Student: The target is a DUF1425 domain-containing protein from Paraperlucidibaca.

Target sequence: MNSVNVIDRKMLEQRKTILGTQYDYGKISIGATGASRTATGTLSVHTTIENMTDHTQTLQGRTRFYDENRSPIEDFSAWQRITLPARGSGTYREMSLSNKAGFFYIELKEAQ

Starting minibinder: GNEEEEAFMTFVLPFNGDGDDDDDDFVVIIIPGASKDDLEAAEAILRDAFEELGMSPEALELALAILRSQ

A model of the two together, with the target as the first chain:
């Protein structure tokens, strides 16, 4: 289960983010996120994204991987376009190039 | 309380150039949560991600506080 936290400047001054369950930002919802090792030891990561609107949403995603010493081991992965049909779902997936990857973060944003 | 339930954290950041467009600017950051021996890694990664996005120190401090409270 993911904890979802919305942070912006107004929230910092007035109130905190919403914690606990899945949070709808009005347009998308982040579902299951996971990571696993491939047979060659690289780190495979994924997250499911739901389109909460009645029109197509197009996002782009990328991942940065880190070694066990919390140092980046690669540049960001290439931006990957994710098109979500109205009220549909999609999955962003990425895999490290190195078997030294121990940590990661995923960045998602609207495609501009 | 189990160690699996806090494996990943999602931060939704309404990030934009002052949001006059369609209010559809946002960035989502998904990181490993504060699991057992990896809190220091999660903090470092969160800091790196927020710095890369140019988020304010106040936003980072709040995100770190949330991470550490898990």
């Amino acid at each position: 289960m993911n904890s979802v936290n919305v942070i912006d400047r107004k929230m910092l001054e007035q109130r905190k983010t919403i914690l606990g369950t899945q949070y709808d930002y009005g347009k998308i919802s982040i579902g299951a996120t996971g990571a696993s090792r491939t047979a060659t030891g690289t780190l495979s990561v994924h997250t499911t994204i739901e389109n909460m609107t009645d029109h197509t949403q197009t996002l782009q995603g990328r991942t940065r991987f880190y070694d066990e010493n919390r140092s980046p081991i690669e540049d960001f992965s290439a931006w990957q376009r994710i098109t979500l049909p109205a009220r549909g779902s999609g999955t962003y997936r990425e895999m490290s190039l190195s078997n030294k990857a121990g940590f990661f973060y995923i960045e998602l944003k609207e495609a501009q | 309380g189990n160690e699996e339930e806090e494996a990943f954290m999602t931060f939704v950041l309404p990030f934009n150039g002052d949001g006059d467009d369609d209010d559809d600017d946002f960035v989502v950051i998904i990181i490993p949560g504060a699991s057992k021996d990896d809190l220091e890694a999660a903090e470092a990664i969160l800091r790196d991600a927020f710095e890369e996005l140019g988020m304010s120190p106040e936003a980072l401090e709040l995100a770190l506080a949330i991470l550490r409270s898990q």

Tutor: Every structure here is modelled, and every verdict on binding is a prediction from scoring that model, not a measurement.

Student: The first variant changes the binder by p.Thr10Arg, p.Asp24Asn, p.Glu40Asn and p.Glu58Arg. What happens?

Tutor: Thr10 pairs its backbone with target Ser3 and Asn5 and touches target Val4 and Ile30. Glu40 forms a salt bridge with target Arg70, while Asp24 and Glu58 graze the target. Predicted binding is far weaker than for the parent, the best design so far, which we keep. The binder shifts, Arg10 retains only target Ile30, and the salt bridge disappears. Lost strand pairing may matter, but no mutation is isolated.

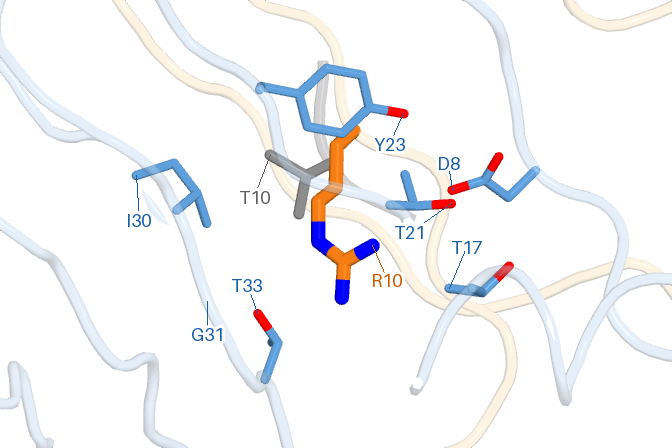
The p.Thr10Arg site near target Ile30 and Thr33, with the old side chain gray, the new one orange and target residues blue. Only one of the repeated predictions is pictured each time, with dashes for its possible hydrogen bonds; only those that persist from model to model count as bonds in the text.

Student: What about p.Leu53Tyr, in the binder's first helix, where leucine just brushes target Glu107?

Tutor: This variant is expected to be a much weaker binder, and it has no reliable placement on the target. The ring may be hard to accommodate among this parent's side chains.

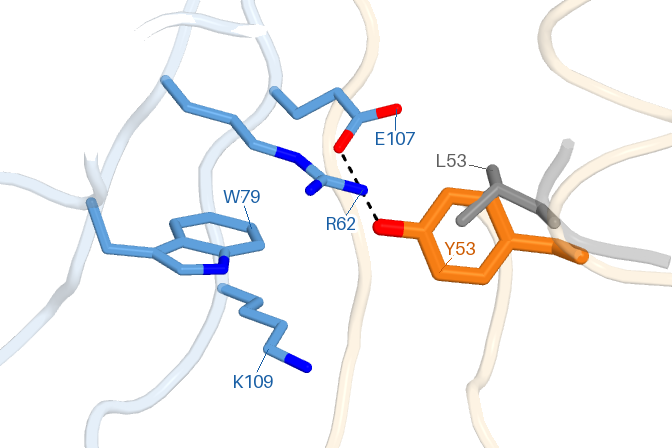
The p.Leu53Tyr site with target Arg62, Trp79, Glu107 and Lys109.

Student: Next come p.Phe11Gln, p.Glu40Val, p.Ile45Trp and p.Ile66His together.

Tutor: Phe11 and Ile66 both touch target Asn5, Glu40 pairs with target Arg70, and Ile45 nestles among target Tyr66, Phe103 and Tyr105. The variant is far inferior by the score, with no convincing bound arrangement. Tryptophan might crowd that aromatic patch, although any of the four could contribute.

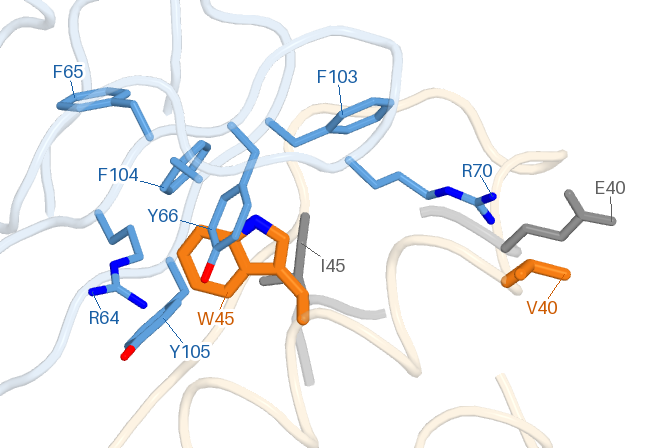
Mutations p.Ile45Trp and p.Glu40Val laid onto the parent's pose, near target Tyr66, Arg70, Phe103 and Tyr105.

Student: In the binder's second strand, Val28 touches target Ile30 and Leu108 and shares a backbone hydrogen bond with the latter. How does p.Val28Thr fare?

Tutor: Predicted binding is weaker. Thr28 keeps the backbone bond and the contact with target Ile30, but loses the packing against target Leu108. Threonine swaps a methyl for a hydroxyl, which probably suits these hydrophobic neighbours less well.

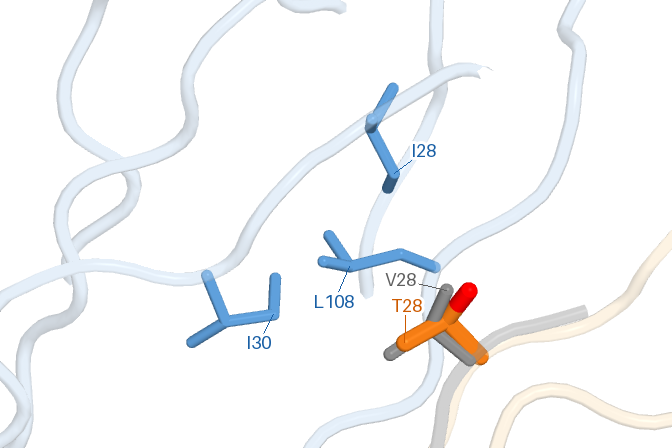
The p.Val28Thr site with target Ile28, Ile30 and Leu108.

Student: And p.Glu58Pro, in the binder's second helix, where glutamate skims target Leu12?

Tutor: The score is essentially unchanged, so the parent stays. Proline makes the same marginal contact, suggesting that this side chain adds little to the interface.

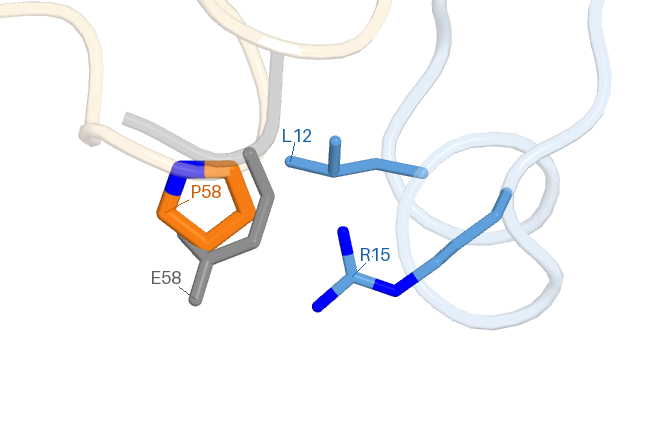
The p.Glu58Pro site with target Leu12 and Arg15.

Student: Binder Ala41, in the first helix, rests against target Arg70 and Phe103. What does p.Ala41Val do?

Tutor: It is expected to bind about as well as the parent and is not adopted. Valine meets the same partners, while binder Asp38 loses contact with target Phe103. The extra bulk seems tolerated without adding anything.

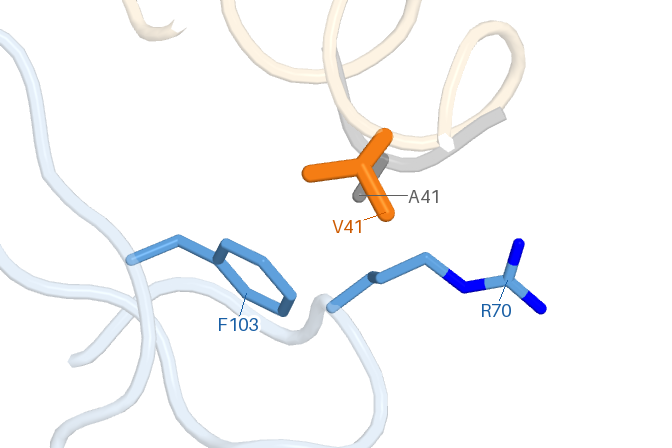
The p.Ala41Val site with target Arg70 and Phe103.

Student: In the same helix, Phe50 has no lasting contact with the target. What about p.Phe50Asp?

Tutor: Predicted binding is much weaker, and the binder's placement becomes uncertain. Phenylalanine may support the binder's own hydrophobic core, where a charged aspartate would be costly.

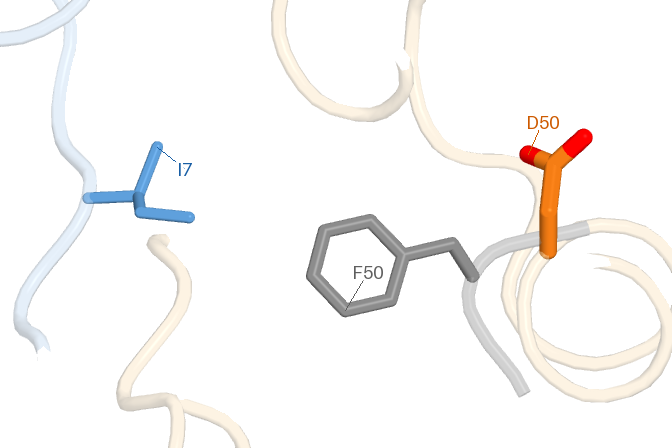
The p.Phe50Asp site with target Ile7.

Student: Then there is p.Ala63Phe, in the second helix, where alanine only just reaches target Ile7.

Tutor: By the score, it is greatly inferior. Phe63 does lie against target Ile7, but contacts elsewhere rearrange, and binder Glu40 loses its salt bridge to target Arg70. Making room for the ring may disturb the wider fit.

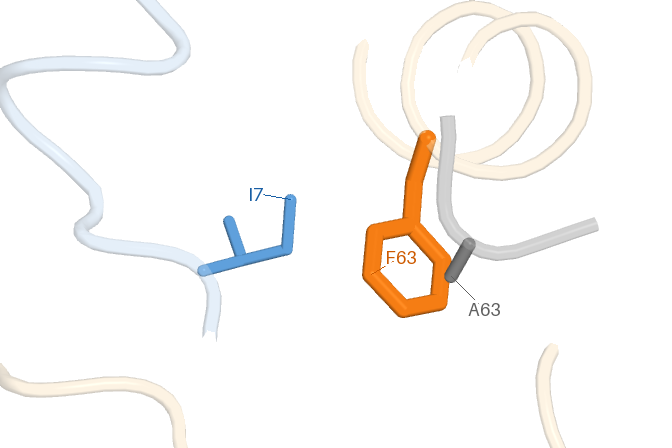
The p.Ala63Phe site with target Ile7.

Student: What comes of combining p.Gly1Ser, p.Val28Thr, p.Ala49Arg and p.Leu53Tyr?

Tutor: Gly1 has no stable partner, Val28 touches target Ile30 and Leu108, Ala49 in the first helix touches target Tyr105, and Leu53 grazes target Glu107. Predicted binding is stronger, and all four mutations pass into the new parent. Although close to the like-charged target Arg62, Arg49 lies against target Phe76 and Tyr105, hydrogen-bonds to that tyrosine and forms a salt bridge with target Glu107. Tyr53 hydrogen-bonds to the same glutamate. Thr28 keeps its backbone bond, and Ser1 stays free.

Student: How does that square with the single mutations?

Tutor: Alone, p.Val28Thr and p.Leu53Tyr each weaken predicted binding, so context matters. Arg49 may create a polar network that Tyr53 can join, but no variant tests the arginine alone.

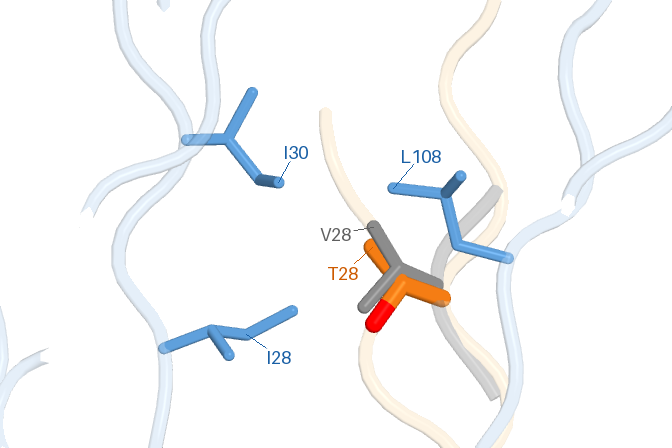
The p.Val28Thr site in this combination, with target Ile28, Ile30 and Leu108.

Student: On that parent, how do p.Glu5Asp, p.Glu6Gln, p.Val12Asp and p.Asp24Asn fare?

Tutor: Val12, in the first strand, pairs its backbone with target Asn5 and Ile7 and touches target Val6 and Tyr25. The other three are loop residues with little or no contact. The variant is expected to be a far weaker binder and lacks a dependable pose. A charge at the hydrophobic Val12 site is a plausible cause, though not an isolated one.

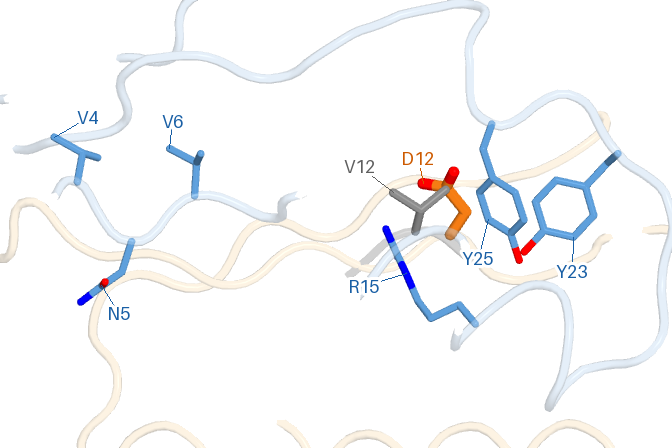
The p.Val12Asp site with target Asn5, Val6 and Tyr25.

Student: What about p.Met9His, p.Phe11Thr, p.Pro32Phe and p.Tyr53Trp?

Tutor: Met9 grazes target Ser3 and Asn5, Phe11 touches target Asn5 and Ile7, Pro32 meets target Phe103 and Phe104, and Tyr53 bonds to target Glu107. Predicted binding is much weaker. The binder shifts, leaving His9 and Thr11 without stable partners. Phe32 meets target Phe103 and Tyr105, and Trp53 settles against that tyrosine, giving up the hydrogen bond. The new aromatic contacts apparently cannot offset the combined losses.

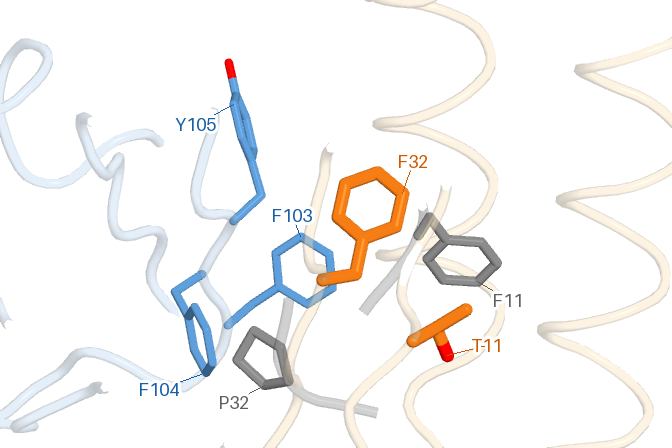
Mutations p.Pro32Phe and p.Phe11Thr, with the parent laid onto the new pose and target Phe103, Phe104 and Tyr105 drawn.

Student: Another variant carries p.Glu5Leu, p.Val12Glu, p.Pro32Asp and p.Ile66Ala.

Tutor: Glu5 has no regular partner, Val12 sits against target Val6 and Tyr25, Pro32 against target Phe103 and Phe104, and Ile66 against target Asn5. The result is far inferior by the score, with no trustworthy complex. Putting acids at two hydrophobic contacts is probably costly, but their effects cannot be separated from the rest.

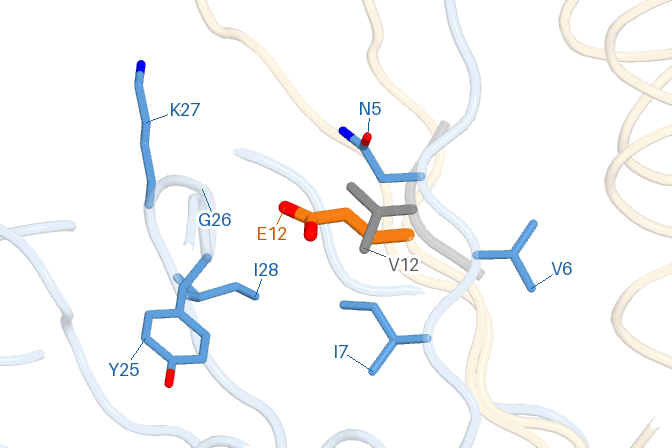
The p.Val12Glu site with target Val6, Ile7 and Tyr25.

Student: What does p.Pro32Ile do alone, at that second-strand contact with target Phe103 and Phe104?

Tutor: It makes predicted binding far weaker and leaves the pose unresolved. Isoleucine is hydrophobic too, so proline's compact ring or its restraint on the backbone may be what counts.

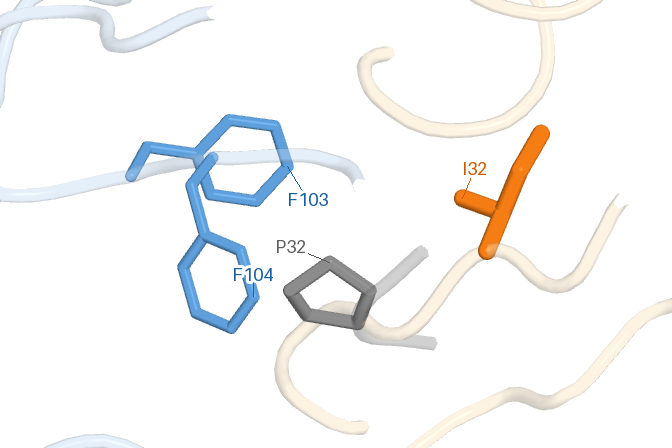
Mutation p.Pro32Ile laid onto the parent's pose, beside target Phe103 and Phe104.

Student: And p.Pro32Met, a flexible side chain beside the same two rings?

Tutor: This too is expected to be a much weaker binder, with no reliable placement. Neither a branched nor a flexible chain stands in for proline, which supports the idea that its geometry matters.

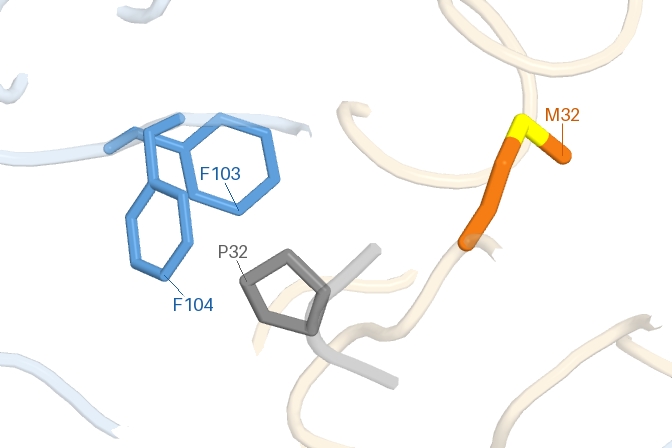
Mutation p.Pro32Met laid onto the parent's pose, beside target Phe103 and Phe104.

Student: In this parent, Glu40 has no consistent target contact. What happens with p.Glu40Tyr?

Tutor: The variant is greatly inferior by the score, and its bound position is unclear. The parent's contacts do not explain why.

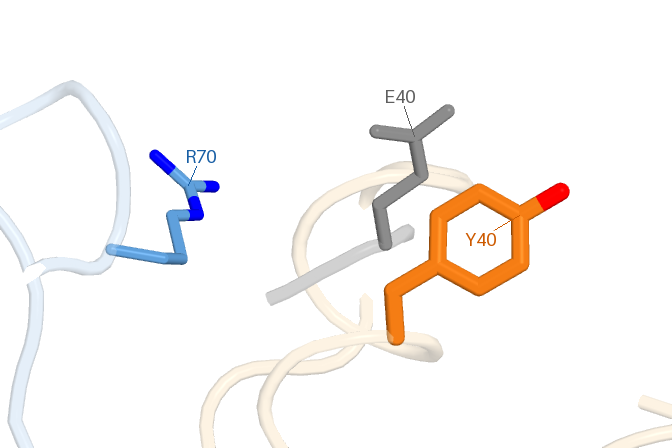
The p.Glu40Tyr site with target Arg70.

Student: Nearby in the first helix, binder Asp37 brushes target Arg70. What about p.Asp37Glu?

Tutor: This variant is expected to be a stronger binder and becomes the parent. Glu37 now rests against target Arg70. The extra methylene probably improves its reach while keeping a complementary charge, although the modelled contact is packing rather than a salt bridge.

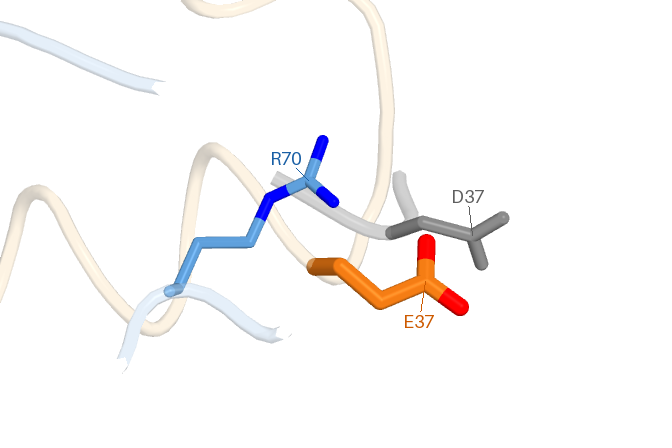
The p.Asp37Glu site with target Arg70.

Student: How do p.Glu3His, p.Glu6Gly, p.Phe8Met and p.Pro14Ile do together?

Tutor: Glu3 is free, and Glu6 makes a backbone hydrogen bond with target Met1. In the first strand, Phe8 touches target Thr33, Gly34 and Phe104, and Pro14 touches target Asp8. Predicted binding is far weaker. The binder sits differently, and none of the four new residues holds a steady contact. Together, the changes may remove that strand's anchors.

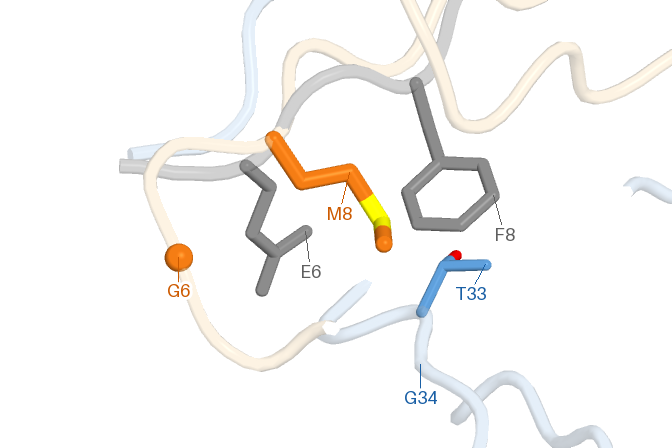
Mutations p.Phe8Met and p.Glu6Gly, with the parent laid onto the new pose and target Thr33 and Gly34 drawn.

Student: What of p.Glu4Leu, at a binder loop position with no stable target partner?

Tutor: By the score it is far inferior, and no clear pose emerges. No lost contact accounts for this result.

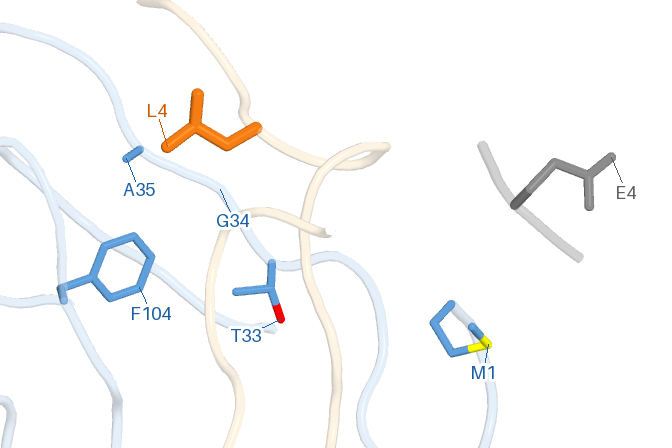
Mutation p.Glu4Leu laid onto the parent's pose, near target Met1, Thr33 and Phe104.

Student: And p.Glu6Gly, p.Ser35Thr, p.Glu37Ala and p.Tyr53Leu?

Tutor: Glu6 bonds to target Met1, Ser35 skims target Arg70, Glu37 leans on that arginine, and Tyr53 bonds to target Glu107. Predicted binding is much weaker, with no dependable pose, so the parent stands. Alanine lacks glutamate's reach and leucine lacks tyrosine's hydroxyl, and both losses may contribute alongside the loop changes.

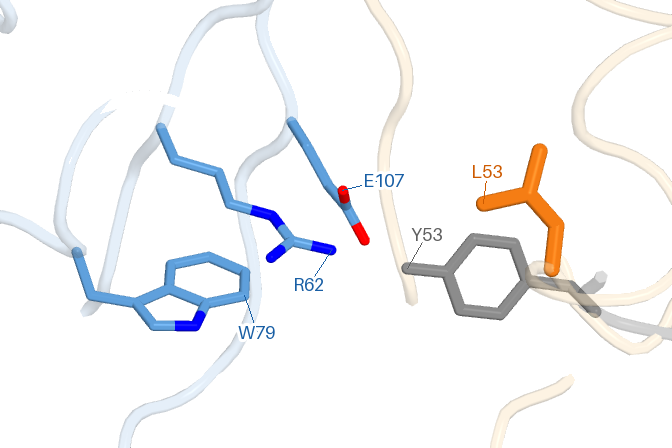
The p.Tyr53Leu site with target Arg62, Trp79 and Glu107.

Student: Which design is best overall?

Tutor: The one carrying p.Gly1Ser, p.Val28Thr, p.Asp37Glu, p.Ala49Arg and p.Leu53Tyr. Its modelled interface is confident, and its predicted binding is far stronger than that of the starting design.

Final sequence: SNEEEEAFMTFVLPFNGDGDDDDDDFVTIIIPGASKEDLEAAEAILRDRFEEYGMSPEALELALAILRSQ

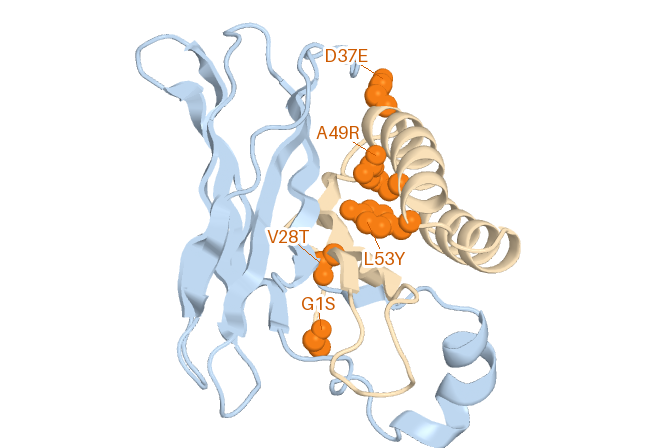
The whole final complex, with the target pale blue, the binder pale orange and side chains that differ from the start as orange spheres.

Student: So what does this target want from a binder?

Tutor: The predictions favor two strands that pair with the target's backbone: binder Thr10 and Val12 with target Asn5 and Ile7, and binder Thr28 and Ile30 with target Leu108 and Ile106. Around them, the best model has hydrophobic side chains at binder Phe8, Phe11, Val12 and Ile30, while binder Pro32, Ala41 and Ile45 cover the aromatic patch around target Phe103. Proline is preferred at position 32, and position 41 accepts alanine or valine. Thr28 arrives as part of a group, and valine scores better in the only direct comparison.

On the first helix, the predictions favor a long acidic side chain at position 37 facing target Arg70, and binder Arg49 together with Tyr53 facing target Glu107. They disfavor Tyr53 alone in the starting design, a bulky ring at binder position 63 and, on evidence from combined mutations only, charges at positions 10 and 12. They also caution against treating residues without target contacts as free to change, since p.Glu4Leu, p.Glu40Tyr and p.Phe50Asp each make predicted binding far weaker.